# Fitting a helical minibinder to a VapC toxin

How does a binder grip a surface that offers so few large side chains? This site, on a type II toxin-antitoxin system VapC family toxin from Actinomycetes, includes a helical stretch rich in alanine and glycine, with a tryptophan and leucines nearby and charged residues around the edge. A partner has to cover the nonpolar middle while accommodating backbone polar groups and those charges. All structures and binding outcomes here came from computational prediction, not measurement.

Target sequence: MTALVIEASVLVSLWLDLGDSPTISRRLEGTTLHAADHLFVEAVNVLRRRRNTGHLDRAAAETAFAGVTAAPIRRWPFALVSERMRELGPDVSTCDPAYVARAERLRAPLLTRDVKLSRVPGMRCDIEIC

Starting binder, 71 residues: NEEWQREVLRRILKVGEELARRYLEEGDSLESIKKLVEDLAKKFFKIFRVSESFLEIFIKEIEKFLKKLAK

The predicted pose of the binder on its target:
Amino acid sequence: MTALVIEASVLVSLWLDLGDSPTISRRLEGTTLHAADHLFVEAVNVLRRRRNTGHLDRAAAETAFAGVTAAPIRRWPFALVSERMRELGPDVSTCDPAYVARAERLRAPLLTRDVKLSRVPGMRCDIEIC
Amino acid sequence: NEEWQREVLRRILKVGEELARRYLEEGDSLESIKKLVEDLAKKFFKIFRVSESFLEIFIKEIEKFLKKLAK
Repeated sequence: MTALVIEASVLVSLWLDLGDSPTISRRLEGTTLHAADHLFVEAVNVLRRRRNTGHLDRAAAETAFAGVTAAPIRRWPFALVSERMRELGPDVSTCDPAYVARAERLRAPLLTRDVKLSRVPGMRCDIEIC
Repeated sequence: NEEWQREVLRRILKVGEELARRYLEEGDSLESIKKLVEDLAKKFFKIFRVSESFLEIFIKEIEKFLKKLAK
């Protein structure tokens, strides 16, 4: 199985059937999933905002909270990549640099919904747009 | 492969039981709780491509858990 780094927006998209979630689910096949330490905090906050603005009912929100929490994703401490995160700051403004730094450290692709990230020079990992 | 699917089952059982306990404490019906937790597991297994035989195990474990809580 190969490593794949995902960010919170990808996980949320899978649970809420946003974008092309079947294709995303297929991309996860045969991978071990990895993320930055704060993945679940970010995902839960996105879900909370959608519930609070009327875009997600109570039952859907509760099942998404539970599903996100149970997701088989290895999370990695921020401290292990903090130096690389600081180096990335100026060029990686629209994506949390912790995910990029983790993907680089694992030598794994980063699956992201941020199209602009594919245009940033100096990346040391593959960027896959979904 | 089977070991990974058992780990996924264990994870979703843990959160499914916590969700069920909380909804029961809030006064929701057992029927609505069972549907909620079953829908959670169906989606979880679809996303992470876990076989349907594990979903059957999940459903049996949740029914057993709910009967225990209702007493």

Each variant was made from the best design so far, the parent sequence, and compared with it. Substitutions always refer to the binder.

## Helix 2 and the target's nonpolar middle

We began with Phe48Leu. At the end of binder helix 2, Phe48 lay against the target's Leu33, Ala71 and Pro72. With Phe48Leu applied, predicted binding was greatly reduced. The leucine reached only target Leu28, and the binder shifted, with helix 1 losing contacts around target Ala66, Ala71 and Pro72. The larger ring probably filled this hydrophobic spot in a way that held the whole binder in position.

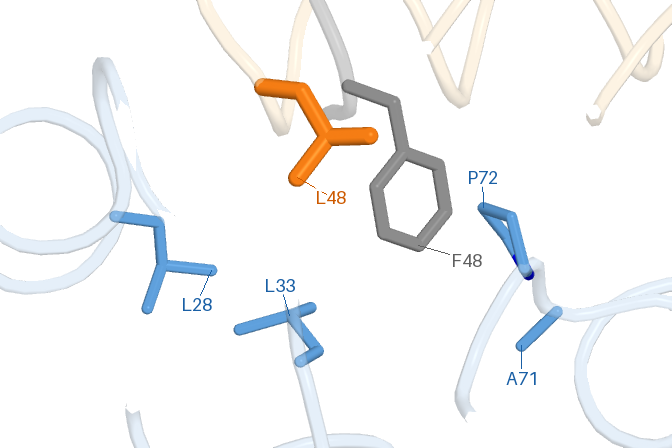
Phe48Leu beside target Leu28, Leu33, Ala71 and Pro72, with the old side chain gray, the new one orange and target residues blue. Dashes in these pictures mark polar contacts in a single prediction; the text counts only contacts that most of the models share.

Leu40Phe changed a helix 2 residue that touched the target's Trp15, Thr63 and Ala66. According to the prediction, it made the binder no better or worse at holding the target. The ring kept those neighbours and added target Gly67, whose lack of a side chain presumably left room for it. Helix 1 gained some contacts and lost others, and the parent stayed.

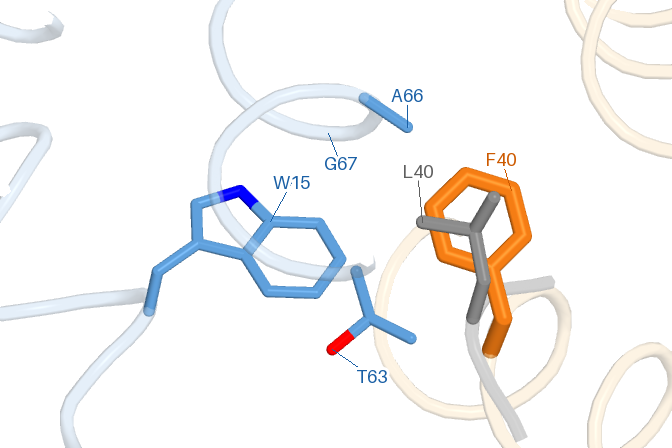
Leu40Phe with target Trp15, Thr63, Ala66 and Gly67.

Next came Lys43Leu. The lysine rested against target Trp15, hydrogen-bonded to its backbone and formed a salt bridge with target Asp17. If this substitution was made, the binder was expected to bind far worse. Leucine still touched the tryptophan but could make neither polar interaction, suggesting that lysine's charged tip mattered beyond the packing of its hydrocarbon stem.

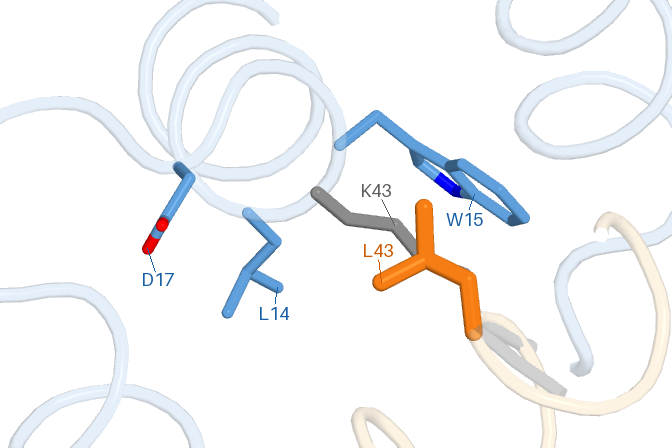
Lys43Leu with target Leu14, Trp15 and Asp17.

One variant combined Arg11Ile, Phe44Leu and Arg49Ser. In helix 1, Arg11 touched target Ala70 and Pro72 and hydrogen-bonded to the Ala71 backbone. Phe44 covered target Trp15, Gly67, Ala70 and Ala71, while Arg49 met target Arg26 and Glu29. When these went into the binder, predicted affinity fell sharply, and no reliable bound arrangement emerged. Removing a ring and long polar side chains together may have cost too much, but no single substitution could be blamed.

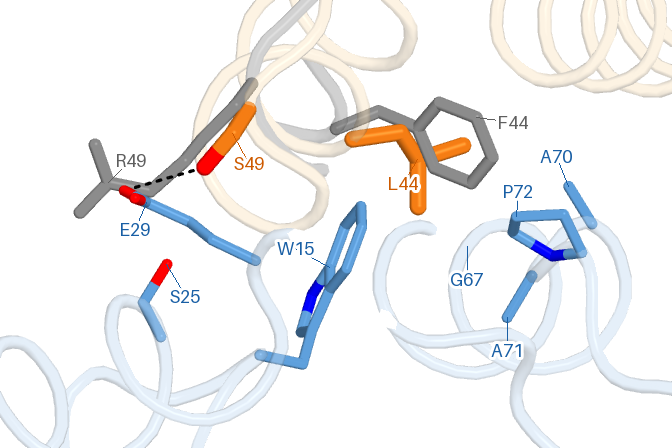
Phe44Leu and Arg49Ser with target Trp15, Ser25, Glu29, Gly67, Ala70, Ala71 and Pro72.

## The polar rim and the helices beside it

Arg22Leu replaced a helix 1 arginine that formed a salt bridge with target Glu62. Set against the parent sequence, this variant underperformed in predicted binding. Leucine found no lasting contact with the target, probably because a shorter, uncharged side chain had little to offer a carboxylate.

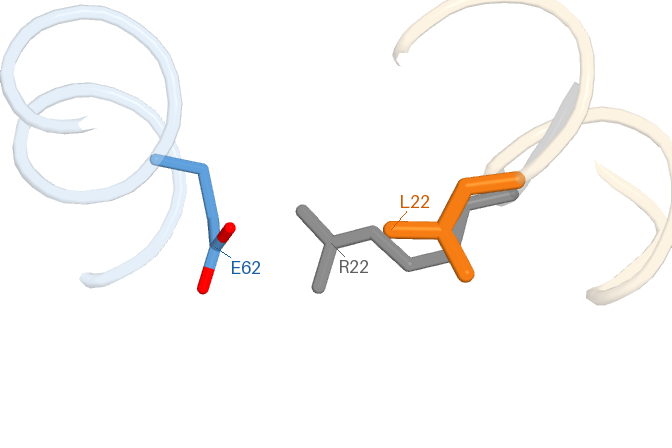
Arg22Leu with target Glu62.

Arg49His fell in the loop after helix 2, where arginine lay against target Arg26 and Glu29 and paired with the latter's charge. With Arg49His applied, predicted binding was enhanced, and this became the parent sequence. Histidine gave up the salt bridge but stayed against Glu29 and hydrogen-bonded to the backbone of target Ser25. Binder Trp4 also reached target Pro72. A compact hydrogen-bonding ring may have suited this edge better than a positive charge beside the target's own arginine.

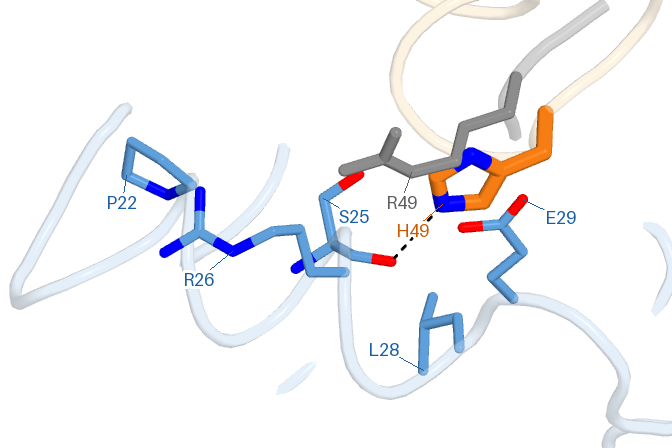
Arg49His with target Pro22, Ser25, Arg26, Leu28 and Glu29.

Arg6Lys altered a helix 1 residue with no consistent target contact. According to the prediction, the binder held the target about as well as before, and the parent was retained. Lysine also stayed clear of the target and preserved the charge. A backbone hydrogen bond from binder Lys46 to target Ser25 disappeared without evident cost.

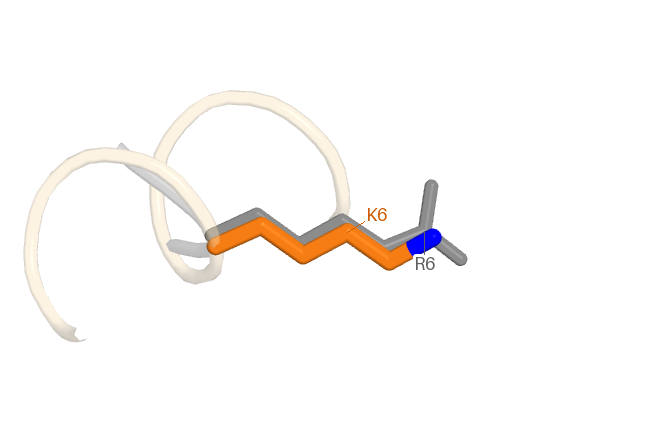
Arg6Lys, with no target residue close enough to be drawn.

Phe44Tyr added a hydroxyl to the ring lying over target Trp15, Gly67, Ala70, Ala71 and Pro72. If this change was made, the binder was expected to bind about equally well. Tyrosine hydrogen-bonded to the target's Ala70 backbone, but lost touch with Gly67, and binder Arg11 no longer rested against Ala70. Gains and losses may have cancelled, and the parent kept phenylalanine.

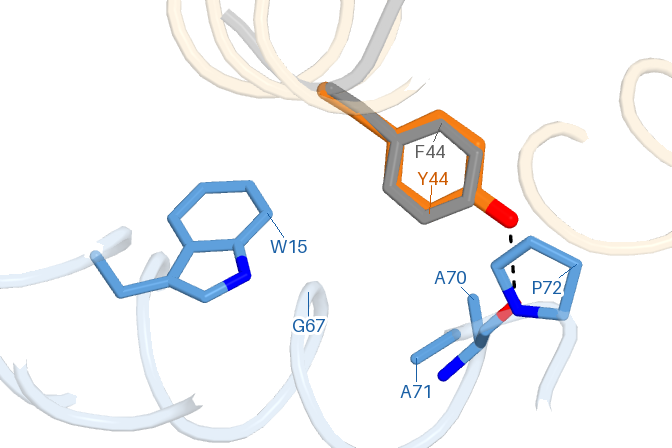
Phe44Tyr with target Trp15, Gly67, Ala70, Ala71 and Pro72.

Arg11Leu, Leu19Tyr and Lys43Ser then came together. Arg11 touched target Ala70 and bonded to the Ala71 backbone, Leu19 grazed target Glu62 and Ala66, and Lys43 engaged target Trp15 and Asp17. When all three went in, predicted affinity dropped steeply, and the binder could not be placed with confidence. Losing Lys43 was a plausible contributor, given Lys43Leu, though this variant could not separate the effects.

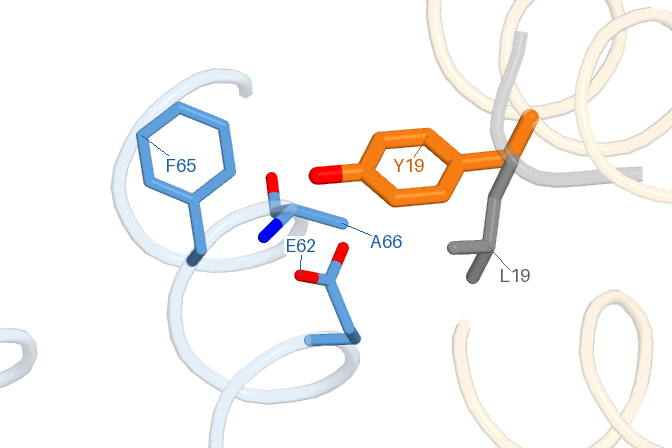
Leu19Tyr with target Glu62, Phe65 and Ala66.

## Helix 1 and the binder's own framework

Tyr23Phe removed the hydroxyl from a helix 1 ring that leaned on target Arg58 and Glu62. In predicted binding, this variant outperformed the parent sequence and replaced it. Phenylalanine kept the same neighbours, while binder Asp28 gained a salt bridge with target Arg58 and binder Leu36 reached target Ala59. The hydroxyl had made no hydrogen bond to the target, so removing it perhaps let this end of the binder settle closer.

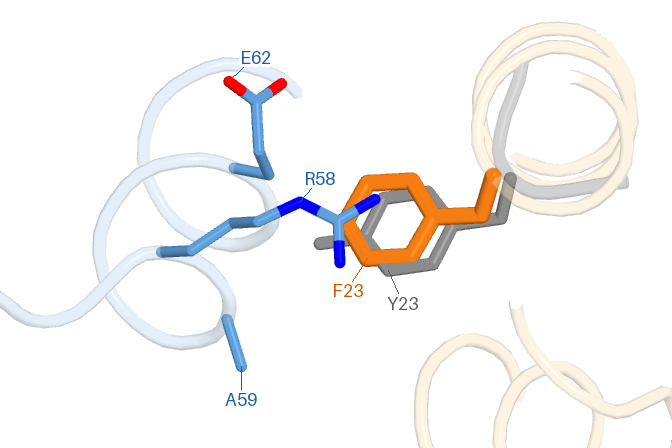
Tyr23Phe with target Arg58, Ala59 and Glu62.

Ile59Leu sat in binder helix 3, where isoleucine had no regular contact with the target. With it applied, predicted binding was maintained, and the parent was unchanged. Leucine made no such contact either, and exchanging similar hydrophobic residues presumably left the fold intact.

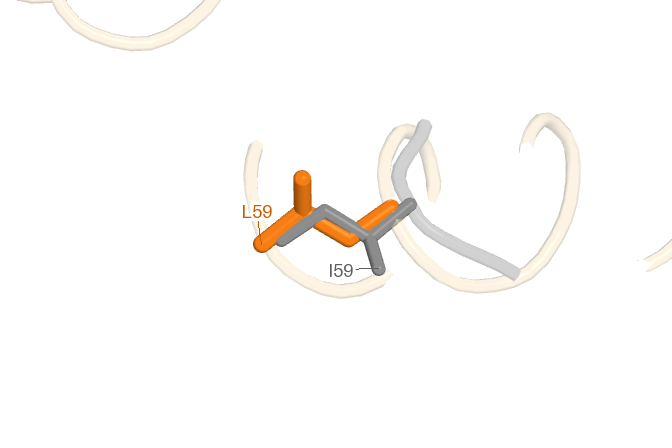
Ile59Leu, with no target residue near enough to show.

Glu26Asp shortened a helix 1 side chain that formed a salt bridge with target Arg58. According to the prediction, it left the binder no better or worse at holding the target. Aspartate made the same bridge, the flexible arginine perhaps absorbing the difference in reach. The parent kept glutamate.

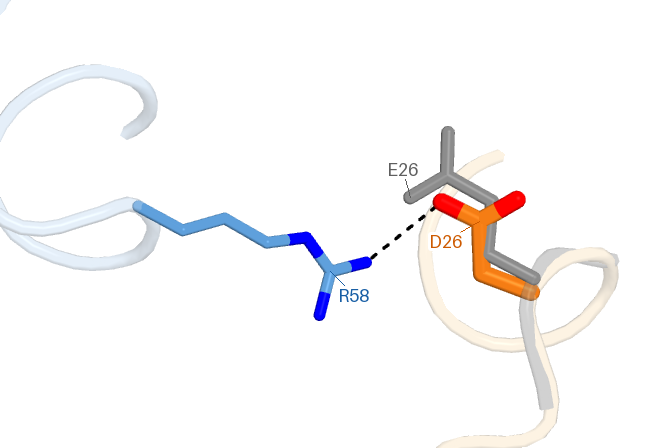
Glu26Asp with target Arg58.

Val15Ala trimmed a helix 1 residue that sat against target Ala66, Thr69 and Ala70. If it was made, the binder was expected to bind about equally well, so valine stayed. Alanine only brushed Ala66 and Ala70, while binder Phe44 picked up target Gly67. Valine's packing apparently contributed little, or was easily made up nearby.

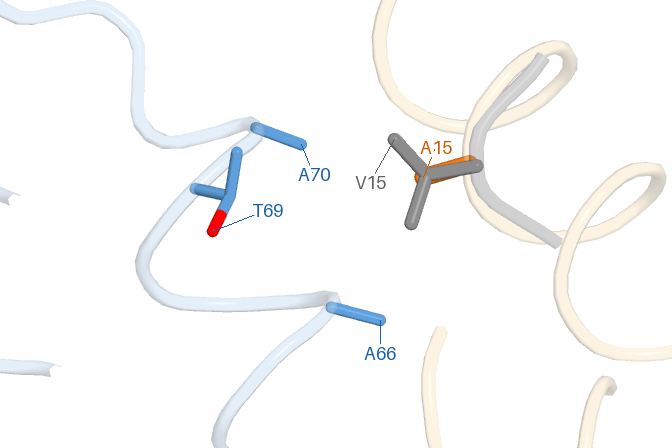
Val15Ala with target Ala66, Thr69 and Ala70.

Val15Leu, Phe23Tyr and Asp28Pro followed as a set. Valine had the contacts just described, Phe23 leaned on target Arg58 and Glu62, and Asp28, in the loop after helix 1, paired with Arg58. When these went into the binder, predicted affinity fell sharply. Leucine still touched target Ala66 and Ala70, but tyrosine and proline made no stable target contact, and binder Arg22 and Glu26 lost their salt bridges. That end of the interface seemed to have loosened. Restoring tyrosine undid an earlier gain, but added bulk at 15 or a proline-stiffened loop could also have contributed.

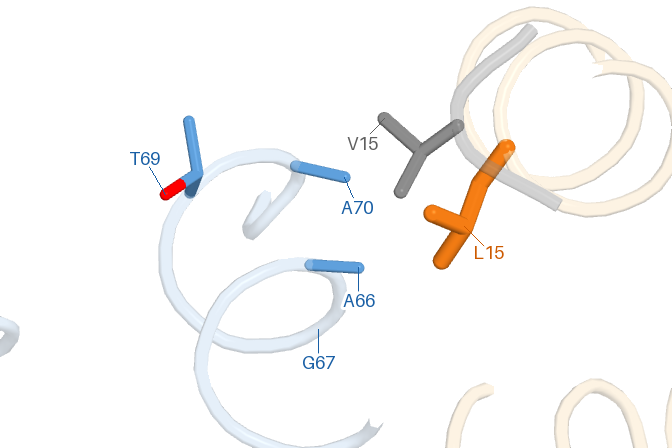
Val15Leu with target Ala66, Gly67, Thr69 and Ala70.

## Helix 2 along the target's Trp15 and Ala59

Leu40Phe, Phe44Tyr and Ile47Leu changed successive turns of helix 2. All three old residues touched target Trp15. Leu40 also met target Thr63 and Ala66, Phe44 met Ala70, Ala71 and Pro72, and Ile47 met Leu14 while hydrogen-bonding through its backbone to Ser25. This set outperformed the parent sequence in predicted binding and was carried forward.

Phe40 added target Gly67, Tyr44 bonded to the target's Ala70 backbone, and Leu47 preserved isoleucine's contacts. In helix 1, Leu19 settled against target Thr63 and Ala66, while Val8, Arg11 and Val15 gave up contacts. Each aromatic substitution had been neutral alone in an earlier parent, and Ile47Leu was never tried alone. The gain might therefore have come from Leu47 or from the side chains fitting together.

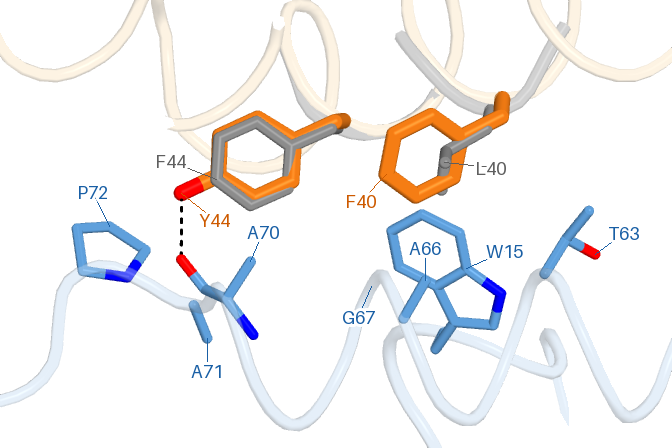
Phe44Tyr and Leu40Phe with target Trp15, Thr63, Ala66, Gly67, Ala70, Ala71 and Pro72.

Phe40Tyr put a hydroxyl on the new ring among target Trp15, Thr63, Ala66 and Gly67. With it applied, predicted binding was reduced. Tyrosine hydrogen-bonded to the Ala66 backbone, but lost target Thr63, as did binder Leu19 and Phe23, although binder Leu36 gained it. The new bond probably did not repay the cost of burying a hydroxyl and rearranging the surrounding packing.

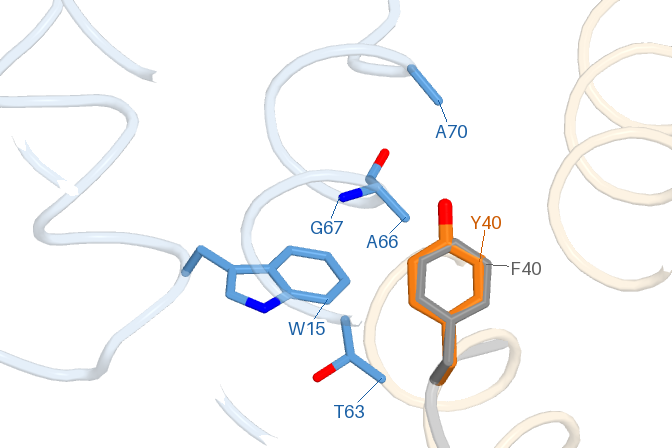
Phe40Tyr with target Trp15, Thr63, Ala66, Gly67 and Ala70.

Leu36Met changed a helix 2 residue resting against target Ala59. According to the prediction, the binder's hold was about the same, and leucine stayed. Methionine only skimmed the alanine, suggesting that close packing at this peripheral spot mattered little.

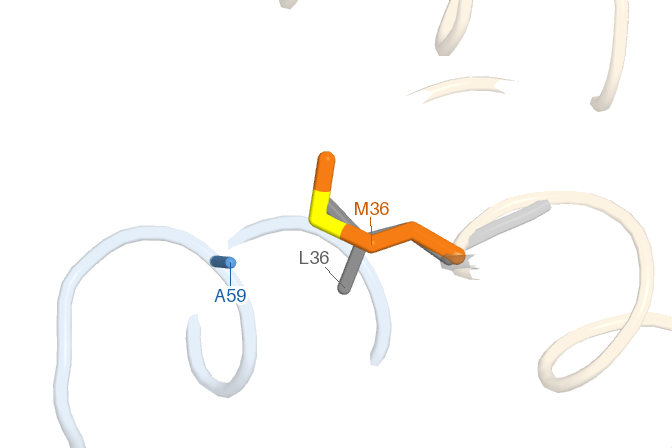
Leu36Met with target Ala59.

## The target's Arg58 and Glu62

Glu26Lys reversed a charge. The glutamate lay along target Arg58 and formed a salt bridge with it, but also sat near the like charge of target Glu62. If this substitution was made, the binder was expected to bind about equally well, and the parent stood. Lysine still touched Arg58 without the bridge, and binder Arg22 lost its packing against Glu62. Relief of repulsion may have offset the lost attraction, or this bridge may simply have been worth little.

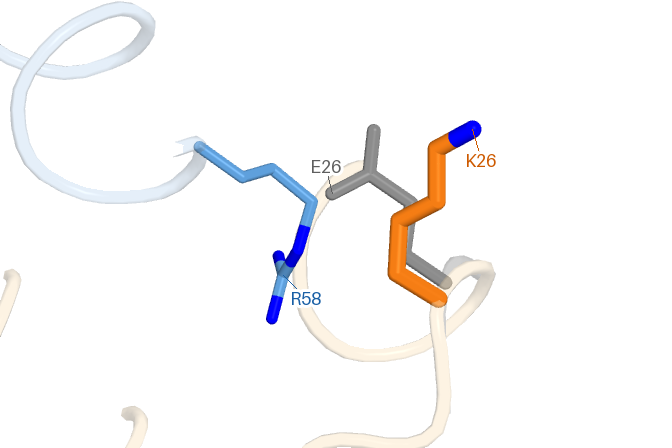
Glu26Lys with target Arg58.

Arg22Lys changed the residue that both touched target Glu62 and paired with its charge. When it went into the binder, predicted affinity held, and arginine was retained. Lysine preserved both interactions. Together with Arg22Leu, this suggested that the position needed a long, positively charged side chain, with either kind sufficing.

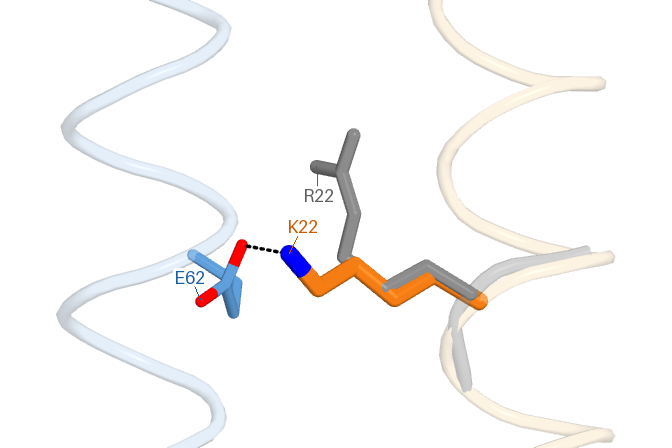
Arg22Lys with target Glu62.

## What this target wants from a binder

The best design carried Tyr23Phe, Leu40Phe, Phe44Tyr, Ile47Leu and Arg49His. It was predicted to bind far better than the start, with a confidently modelled interface.

Final sequence: NEEWQREVLRRILKVGEELARRFLEEGDSLESIKKLVEDFAKKYFKLFHVSESFLEIFIKEIEKFLKKLAK

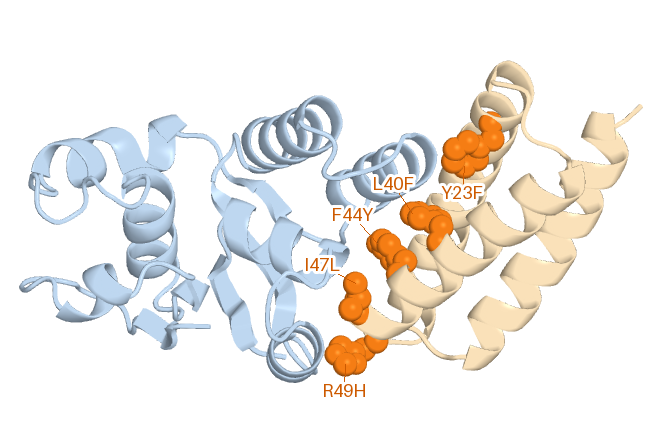
The final complex, with the target pale blue, the binder pale orange and side chains that differ from the start as orange spheres.

The predictions favored a broad hydrophobic face on binder helix 2. Phe40, Tyr44 and Leu47, which helped as a group, surrounded target Trp15, with the rings extending over the small residues from Ala66 to Ala71. Binder Phe48 lay among the target's leucines and Pro72, where it did far better than leucine. On helix 1, phenylalanine was preferred at 23, beside target Ala59, Glu62 and Thr63.

Around that core, they favored well-placed polar groups in the binder: lysine at 43 to reach the target's Trp15 backbone, histidine at 49 to bond with target Ser25, and arginine or lysine at 22 opposite target Glu62. Binder positions 6, 15, 26, 36 and 59 tolerated the single substitutions tried.

The predictions argued against shrinking Phe48 to leucine, replacing the charges at 22 or 43 with leucine, and adding a hydroxyl to the rings at 23 or 40. A new hydrogen bond was no guarantee of better predicted binding, and seemed worthwhile only where the surrounding packing could accommodate it.